Editing an antibody Fv against the acetolactate synthase small subunit

A surface that mixes charged and greasy side chains poses an awkward chemical problem: a binder has to cover the hydrocarbon without leaving charges or backbone groups unpaired. The site studied here, on the acetolactate synthase small subunit of Paenibacillus whitsoniae, was such a surface, with arginines and acids among the leucines of a helix and its neighboring strands. All structures and outcomes below were computed, and none was measured in an experiment.

Target sequence: MKYEPESAITQLILDKALLIKIRLESAKRAEIQSLIDTFRCSVIDVGPSSIIVQIVGNSEKNDAFLQLIRSYGILEVTRTGETAMNRG

Starting Fv: VH: EVQLVESGGGLVQPGGSLRLSCAASGFTSSYPTMHWVRQAPGKGLEWVARIHVKFGPTNYADSVKGRFTISADTSKNTAYLQMNSLRAEDTAVYYCAREEVTDEYFGDDYWGQGTLVTVSS VL: DIQMTQSPSSLSASVGDRVTITCRASQDISSFLAWYQQKPGKAPKLLIYSASSLQSGVPSRFSGSGSGTDFTLTISSLQPEDFATYYCQQLKGIDDTFGQGTKVEIK

Modelled complex:
Amino acid sequence: MKYEPESAITQLILDKALLIKIRLESAKRAEIQSLIDTFRCSVIDVGPSSIIVQIVGNSEKNDAFLQLIRSYGILEVTRTGETAMNRG
Amino acid sequence: EVQLVESGGGLVQPGGSLRLSCAASGFTSSYPTMHWVRQAPGKGLEWVARIHVKFGPTNYADSVKGRFTISADTSKNTAYLQMNSLRAEDTAVYYCAREEVTDEYFGDDYWGQGTLVTVSS
Amino acid sequence: DIQMTQSPSSLSASVGDRVTITCRASQDISSFLAWYQQKPGKAPKLLIYSASSLQSGVPSRFSGSGSGTDFTLTISSLQPEDFATYYCQQLKGIDDTFGQGTKVEIK
């Protein structure tokens, strides 16, 4: 029996935690907070001109968040290793 | 095959307006970010504008703020650049490009072939 | 705004030479840097993303290095098809900025 590559990928649970430092312009604070809430990020630090959040999820969730935040300004991204486990 | 095709370039007088189109095909991504990048004759590349085509956040270079508007129509897989109050320094080849953004990757991985805008009396 | 300064502005080299092009950012951009190749009359082509990662389909003779403010594109053995202009681009924050370009000519 032979798995197709897409089939093998969908049998994995793959999560990755990212720390993201986002540029915090005062006029955009409410928009950024709304995105943080929508993606269920944890706020790690709030500075005068930046905010650090943690997001945990698969690549689809994390990439979607990064793509949205790109227009608000990404200042740093740090990642932990991936965690994977076959589905039961 | 992923393709980006620009259109709408041409000759226009200073103070005039022009709308560029970037038709995309062959993309399977759900969340494309699109850019306009221009290159004046004999000069380097200059980023102009960015849009997240699905959710609409935009950014502009200072040189075009207030004069240019980037937009998208997801039903037509097309991004647009509305250029108003054109100046001679806006003369350039205008490229559209798709940006890939992940935790490990930033860059414009697909480009169109460009459309020439000439602003001259 | 983050300024990107490329050097040299142009260079001439022979097939087989090792070629090094540098970009310096006016402030720390971490690894938010890409390298592009552009041949006359053509659109730019992505070579390196995230400062050091090779784009799919790009020959392994191309490599990128650096982090922070100083970045390098290296061509380990120059080929005739590498005659082109090379640009770096910073992607930190909301304003993208290109270097002014480096023209590589084959002797």

Antibody residues carry H: for the heavy chain or L: for the light chain and are numbered sequentially along each, while target residues have no prefix. In the starting model, H:E99 and L:D96 formed salt bridges with R70 on the helix, H:D103 paired with K16 and R79 on the strands, and CDR-H2 lay over Q67, L68 and S71. Each mutant was made from the current lead, initially this Fv, and compared with it.

The first mutant, L:L91I with L:K92I, was predicted to impair binding severely. In CDR-L3, L:L91 had grazed R70 and L:K92 had rested against L75. The mutant could not be placed reliably, so its contacts were unknown. Adjacent β-branched residues may have strained the loop.

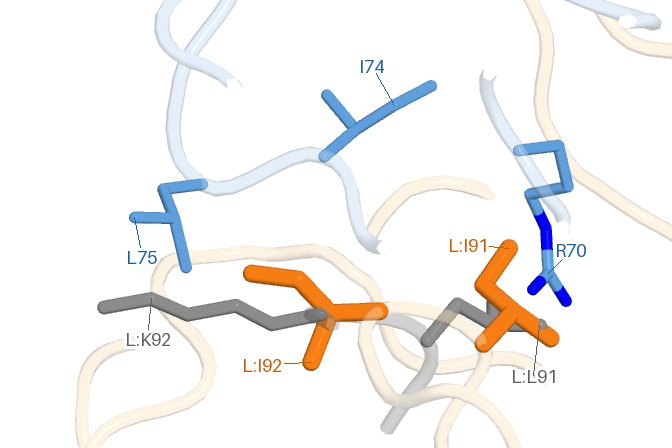
L:L91I and L:K92I near R70, I74 and L75, with old side chains in gray, new ones in orange and target residues in blue. These views use one predicted model apiece and draw its polar contacts as dashes; the text follows the consensus of the predictions, so the two can differ.

H:R50Y with L:I94W underperformed badly in silico. H:R50 in CDR-H2 had lain against R70 despite their shared positive charge, and L:I94 had touched R23 and Y72. No dependable complex emerged. Removing a repulsion looked attractive on paper, but either aromatic ring may have fitted poorly.

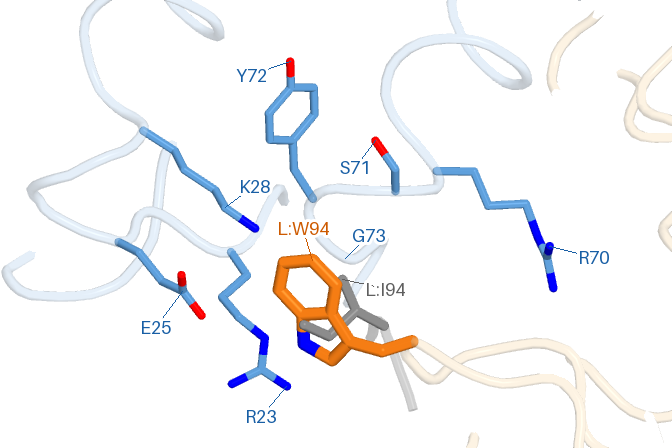
L:I94W with target residues including R23, E25 and Y72.

Combining H:V101I and L:G93S was predicted to impair binding. The isoleucine in CDR-H3 kept valine's contacts with L66 and R70 and reached Q67. The serine retained glycine's backbone hydrogen bond to R70 but lost the one to the I74 backbone, which may have outweighed the added packing.

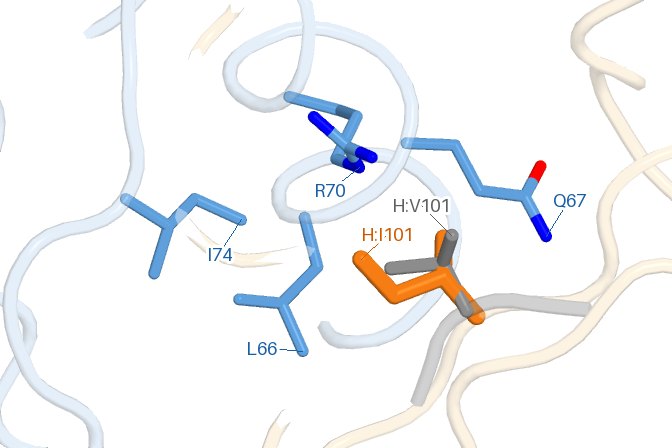
H:V101I beside L66, Q67, R70 and I74.

H:Y31E and H:N59T together fell far below the lead in silico. H:Y31 in CDR-H1 had only brushed Q67, whereas H:N59 in CDR-H2 had hydrogen-bonded to both the side chain and backbone of S71. The shorter threonine might not have reached as far, but no trustworthy model was available to show it.

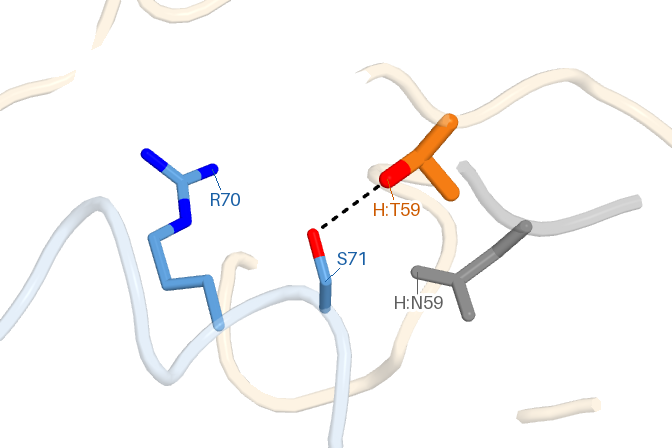
H:N59T near R70 and S71.

The mutant carrying H:P32N and H:T33N outperformed the lead in silico. In CDR-H1, the proline had made no lasting contact and the threonine had skimmed Q67. Now H:N32 lightly touched Q67, and H:N33 hydrogen-bonded to its backbone, plausibly because an amide reaches farther than a threonine hydroxyl. The backbones of H:V101 and L:L91 also gained hydrogen bonds, to Q67 and R70 respectively. Both edits were carried forward in the new lead.

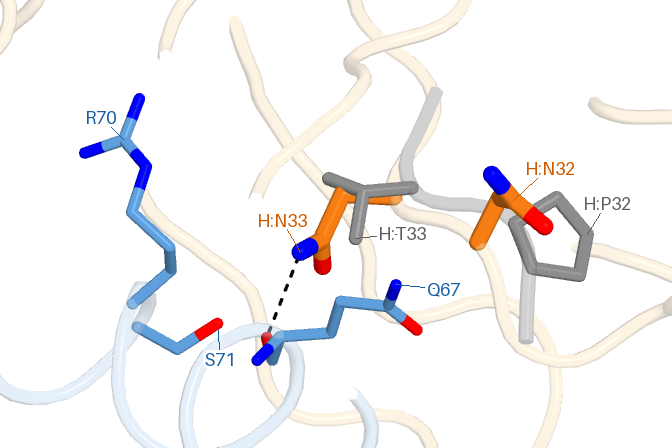
H:P32N and H:T33N with Q67, R70 and S71.

L:F32Y with L:I94L underperformed the current lead in silico. L:F32 in CDR-L1 had covered I74, L75 and E76, and tyrosine exchanged that packing for a hydrogen bond to the V77 backbone. The leucine kept R23 and added Y72, but the bond from L:G93 to R70 disappeared. The new hydrogen bond may have been poor compensation for the lost packing.

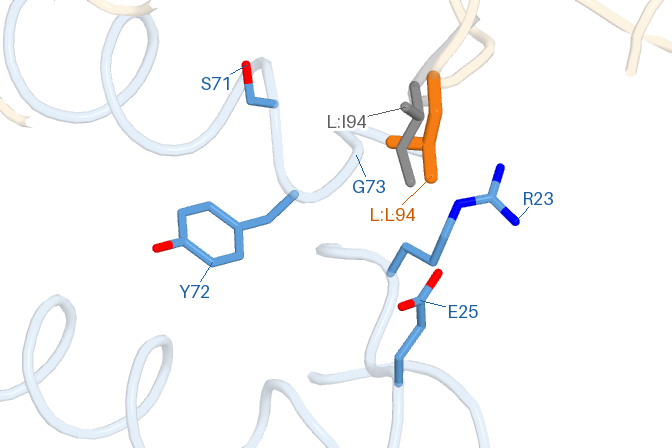
L:I94L beside R23, E25, S71, Y72 and G73.

A large loss of binding was predicted for H:P57F with H:T102V. The proline in CDR-H2 had touched L68 and S71, while phenylalanine met only L68. In CDR-H3, valine scarcely reached D63, against which threonine had sat, and neighboring H:V101 lost its hold on L66, Q67 and R70. A bulkier ring, or a methyl replacing a hydroxyl beside an acid, could have unsettled the fit along the helix.

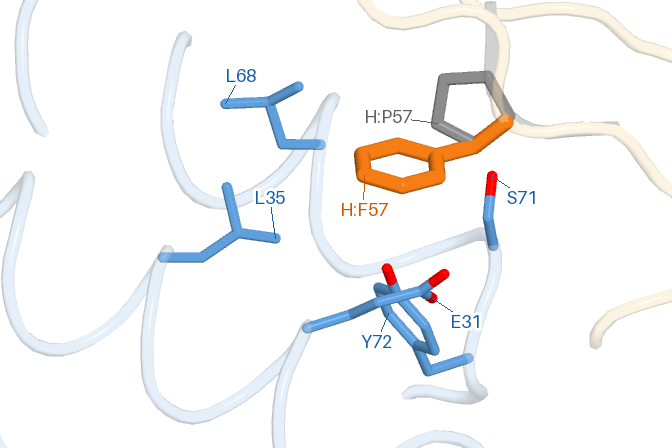
H:P57F with target residues including L68, S71 and Y72.

H:E104N plus L:F32S also underperformed heavily in silico. In this lead, H:E104 in CDR-H3 had formed salt bridges with K16 and R79, and L:F32 had spanned I74 to E76. The mutant had no credible placement. Losing the charge, the ring or both probably weakened its grip on the strands.

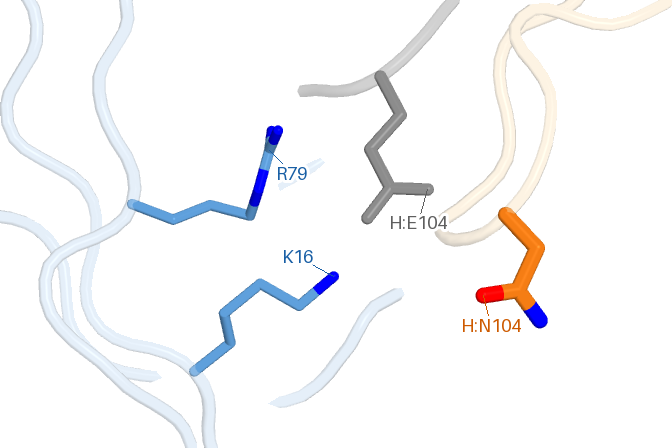
H:E104N near K16 and R79, with the mutant laid onto the lead's pose.

Reverting H:N32P while introducing L:F32Y was predicted to impair binding. Proline brushed Q67 much as asparagine had. Tyrosine again bonded to the V77 backbone and left I74 and L75, though it kept E76, and H:V101 lost contact with R70. The repeated pattern cast suspicion on the tyrosine, although it was never tested alone.

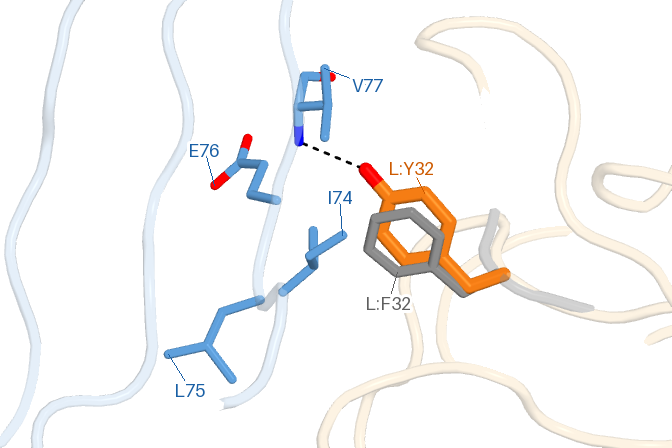
L:F32Y beside I74, L75, E76 and V77.

H:T102P with H:D103L was predicted to impair binding greatly. H:D103 had lain against L18 and bridged to K16 and R79, at the price of sitting near the acidic D63. Leucine merely grazed D63, proline moved from threonine's place at D63 to E60, and the antibody settled in a different position. The salt bridges seemed to have been worth more than relief from the repulsion, though proline may also have distorted CDR-H3.

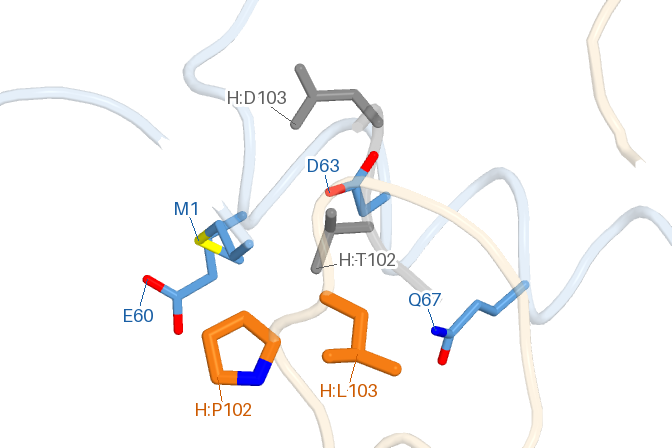
H:T102P and H:D103L with M1, E60, D63 and Q67, the old binder laid onto the new pose.

The pair H:D103E and L:G93F fared far worse than the lead in silico. Glutamate kept K16 and L18 but lost R79, suggesting that length mattered as well as charge. Phenylalanine lost glycine's backbone bonds to R70 and I74 and made only glancing contact with R70, so either edit could have been responsible.

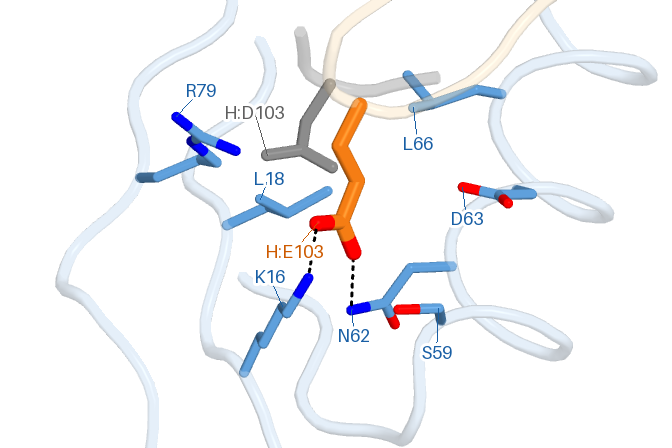
H:D103E among target residues including K16, L18, D63 and R79.

L:G93D with L:I94Q was predicted to improve binding. Aspartate gave up glycine's bond to R70 but preserved the backbone pairing with I74, formed a salt bridge with R23 and lay against L75. Glutamine kept isoleucine's contact with R23, added Y72, and hydrogen-bonded to E25 and the Y72 backbone. Since serine and phenylalanine had both lost the I74 bond, position 93 seemed to welcome a side chain that complemented R23 while leaving that bond intact. This mutant became the current lead.

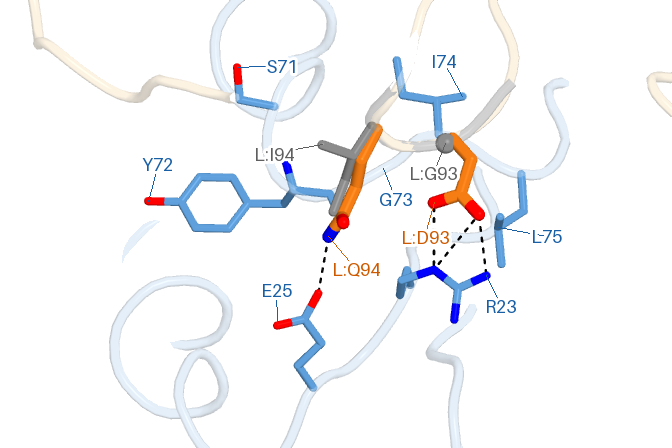
L:G93D and L:I94Q with target residues including R23, E25, Y72, I74 and L75.

H:H52F with H:E104I underperformed by a wide margin in silico. Phenylalanine in CDR-H2 touched Q67 and L68 just as histidine had. Isoleucine still lay against R79 but could not form glutamate's salt bridge. The antibody moved, and CDR-H3 lost contacts with L18, D63 and L66. As with asparagine at this position, the missing charge was a plausible cause.

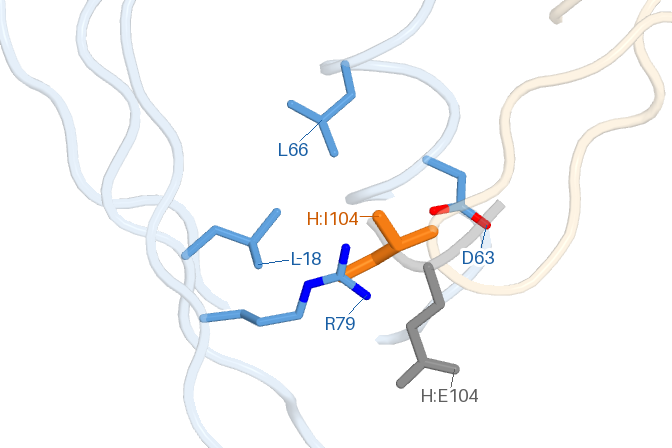
H:E104I with L18, D63, L66 and R79, the old binder laid onto the new pose.

For H:R50F with H:F106D, the prediction was a severe impairment of binding. H:R50 had by now been hydrogen-bonding to S71 and the R70 backbone, and H:F106 in CDR-H3 had covered R70 and I74. The mutant yielded no reliable complex. Phenylalanine could not supply arginine's hydrogen bonds, and aspartate was presumably a poor neighbor for I74.

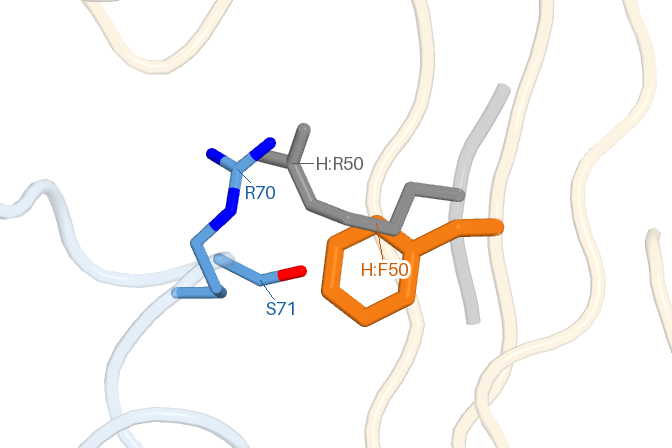
H:R50F near R70 and S71, with the mutant laid onto the lead's pose.

The double reversion H:N32P and L:Q94I left predicted binding about the same, and the lead was retained. Proline lost the hydrogen bond that H:N32 had come to make with Q67. Isoleucine still touched R23 and Y72 but lacked glutamine's hydrogen bonds, while H:P57 and H:N59 gained contacts with S71. This suggested that H:N33 and L:D93 carried most of the earlier gains, although opposing effects could have canceled.

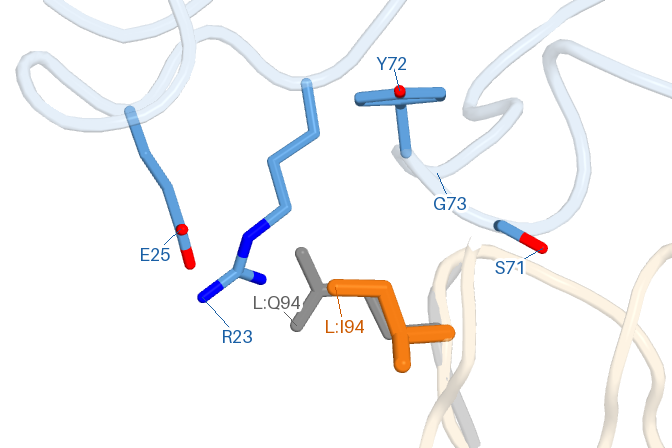
L:Q94I beside R23, E25, S71, Y72 and G73.

The best design overall carried H:P32N, H:T33N, L:G93D and L:I94Q. It far outperformed the starting Fv in silico, with an interface modeled at moderate confidence.

Final Fv: VH: EVQLVESGGGLVQPGGSLRLSCAASGFTSSYNNMHWVRQAPGKGLEWVARIHVKFGPTNYADSVKGRFTISADTSKNTAYLQMNSLRAEDTAVYYCAREEVTDEYFGDDYWGQGTLVTVSS VL: DIQMTQSPSSLSASVGDRVTITCRASQDISSFLAWYQQKPGKAPKLLIYSASSLQSGVPSRFSGSGSGTDFTLTISSLQPEDFATYYCQQLKDQDDTFGQGTKVEIK

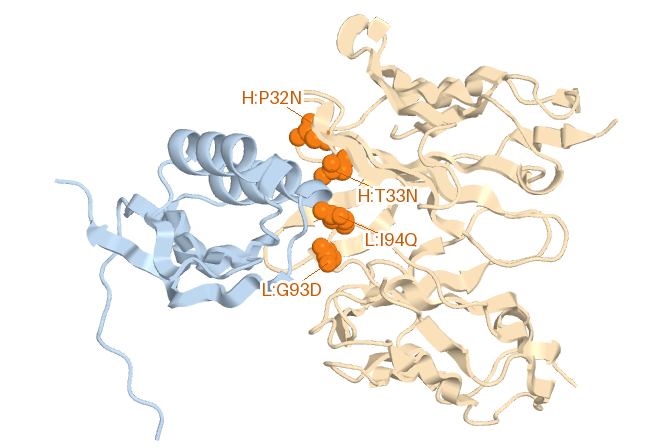
The whole final complex, with the target in pale blue, the binder in pale orange and side chains that differ from the start as orange spheres.

For this target, the predictions favored acids facing the basic residues: H:E99 and L:D96 at R70, H:D103 and H:E104 at the K16 and R79 patch, and L:D93 at R23. They favored hydrogen bonds to the target backbone, from H:N33 to Q67, H:R50 to R70, H:N59 to S71 and the L:D93 backbone to I74. Nonpolar cover came from H:V101 at L66, H:F55 at L68, H:F106 at I74 and L:F32 along E76 and V77, while H:32 and L:94 appeared more tolerant.

Because edits came in pairs, the warnings remained inferences. The predictions disfavored neutralizing H:D103 or H:E104, lengthening H:D103, placing aromatic rings at H:50, H:57, L:93 or L:94, replacing L:F32, and breaking the backbone bond to I74.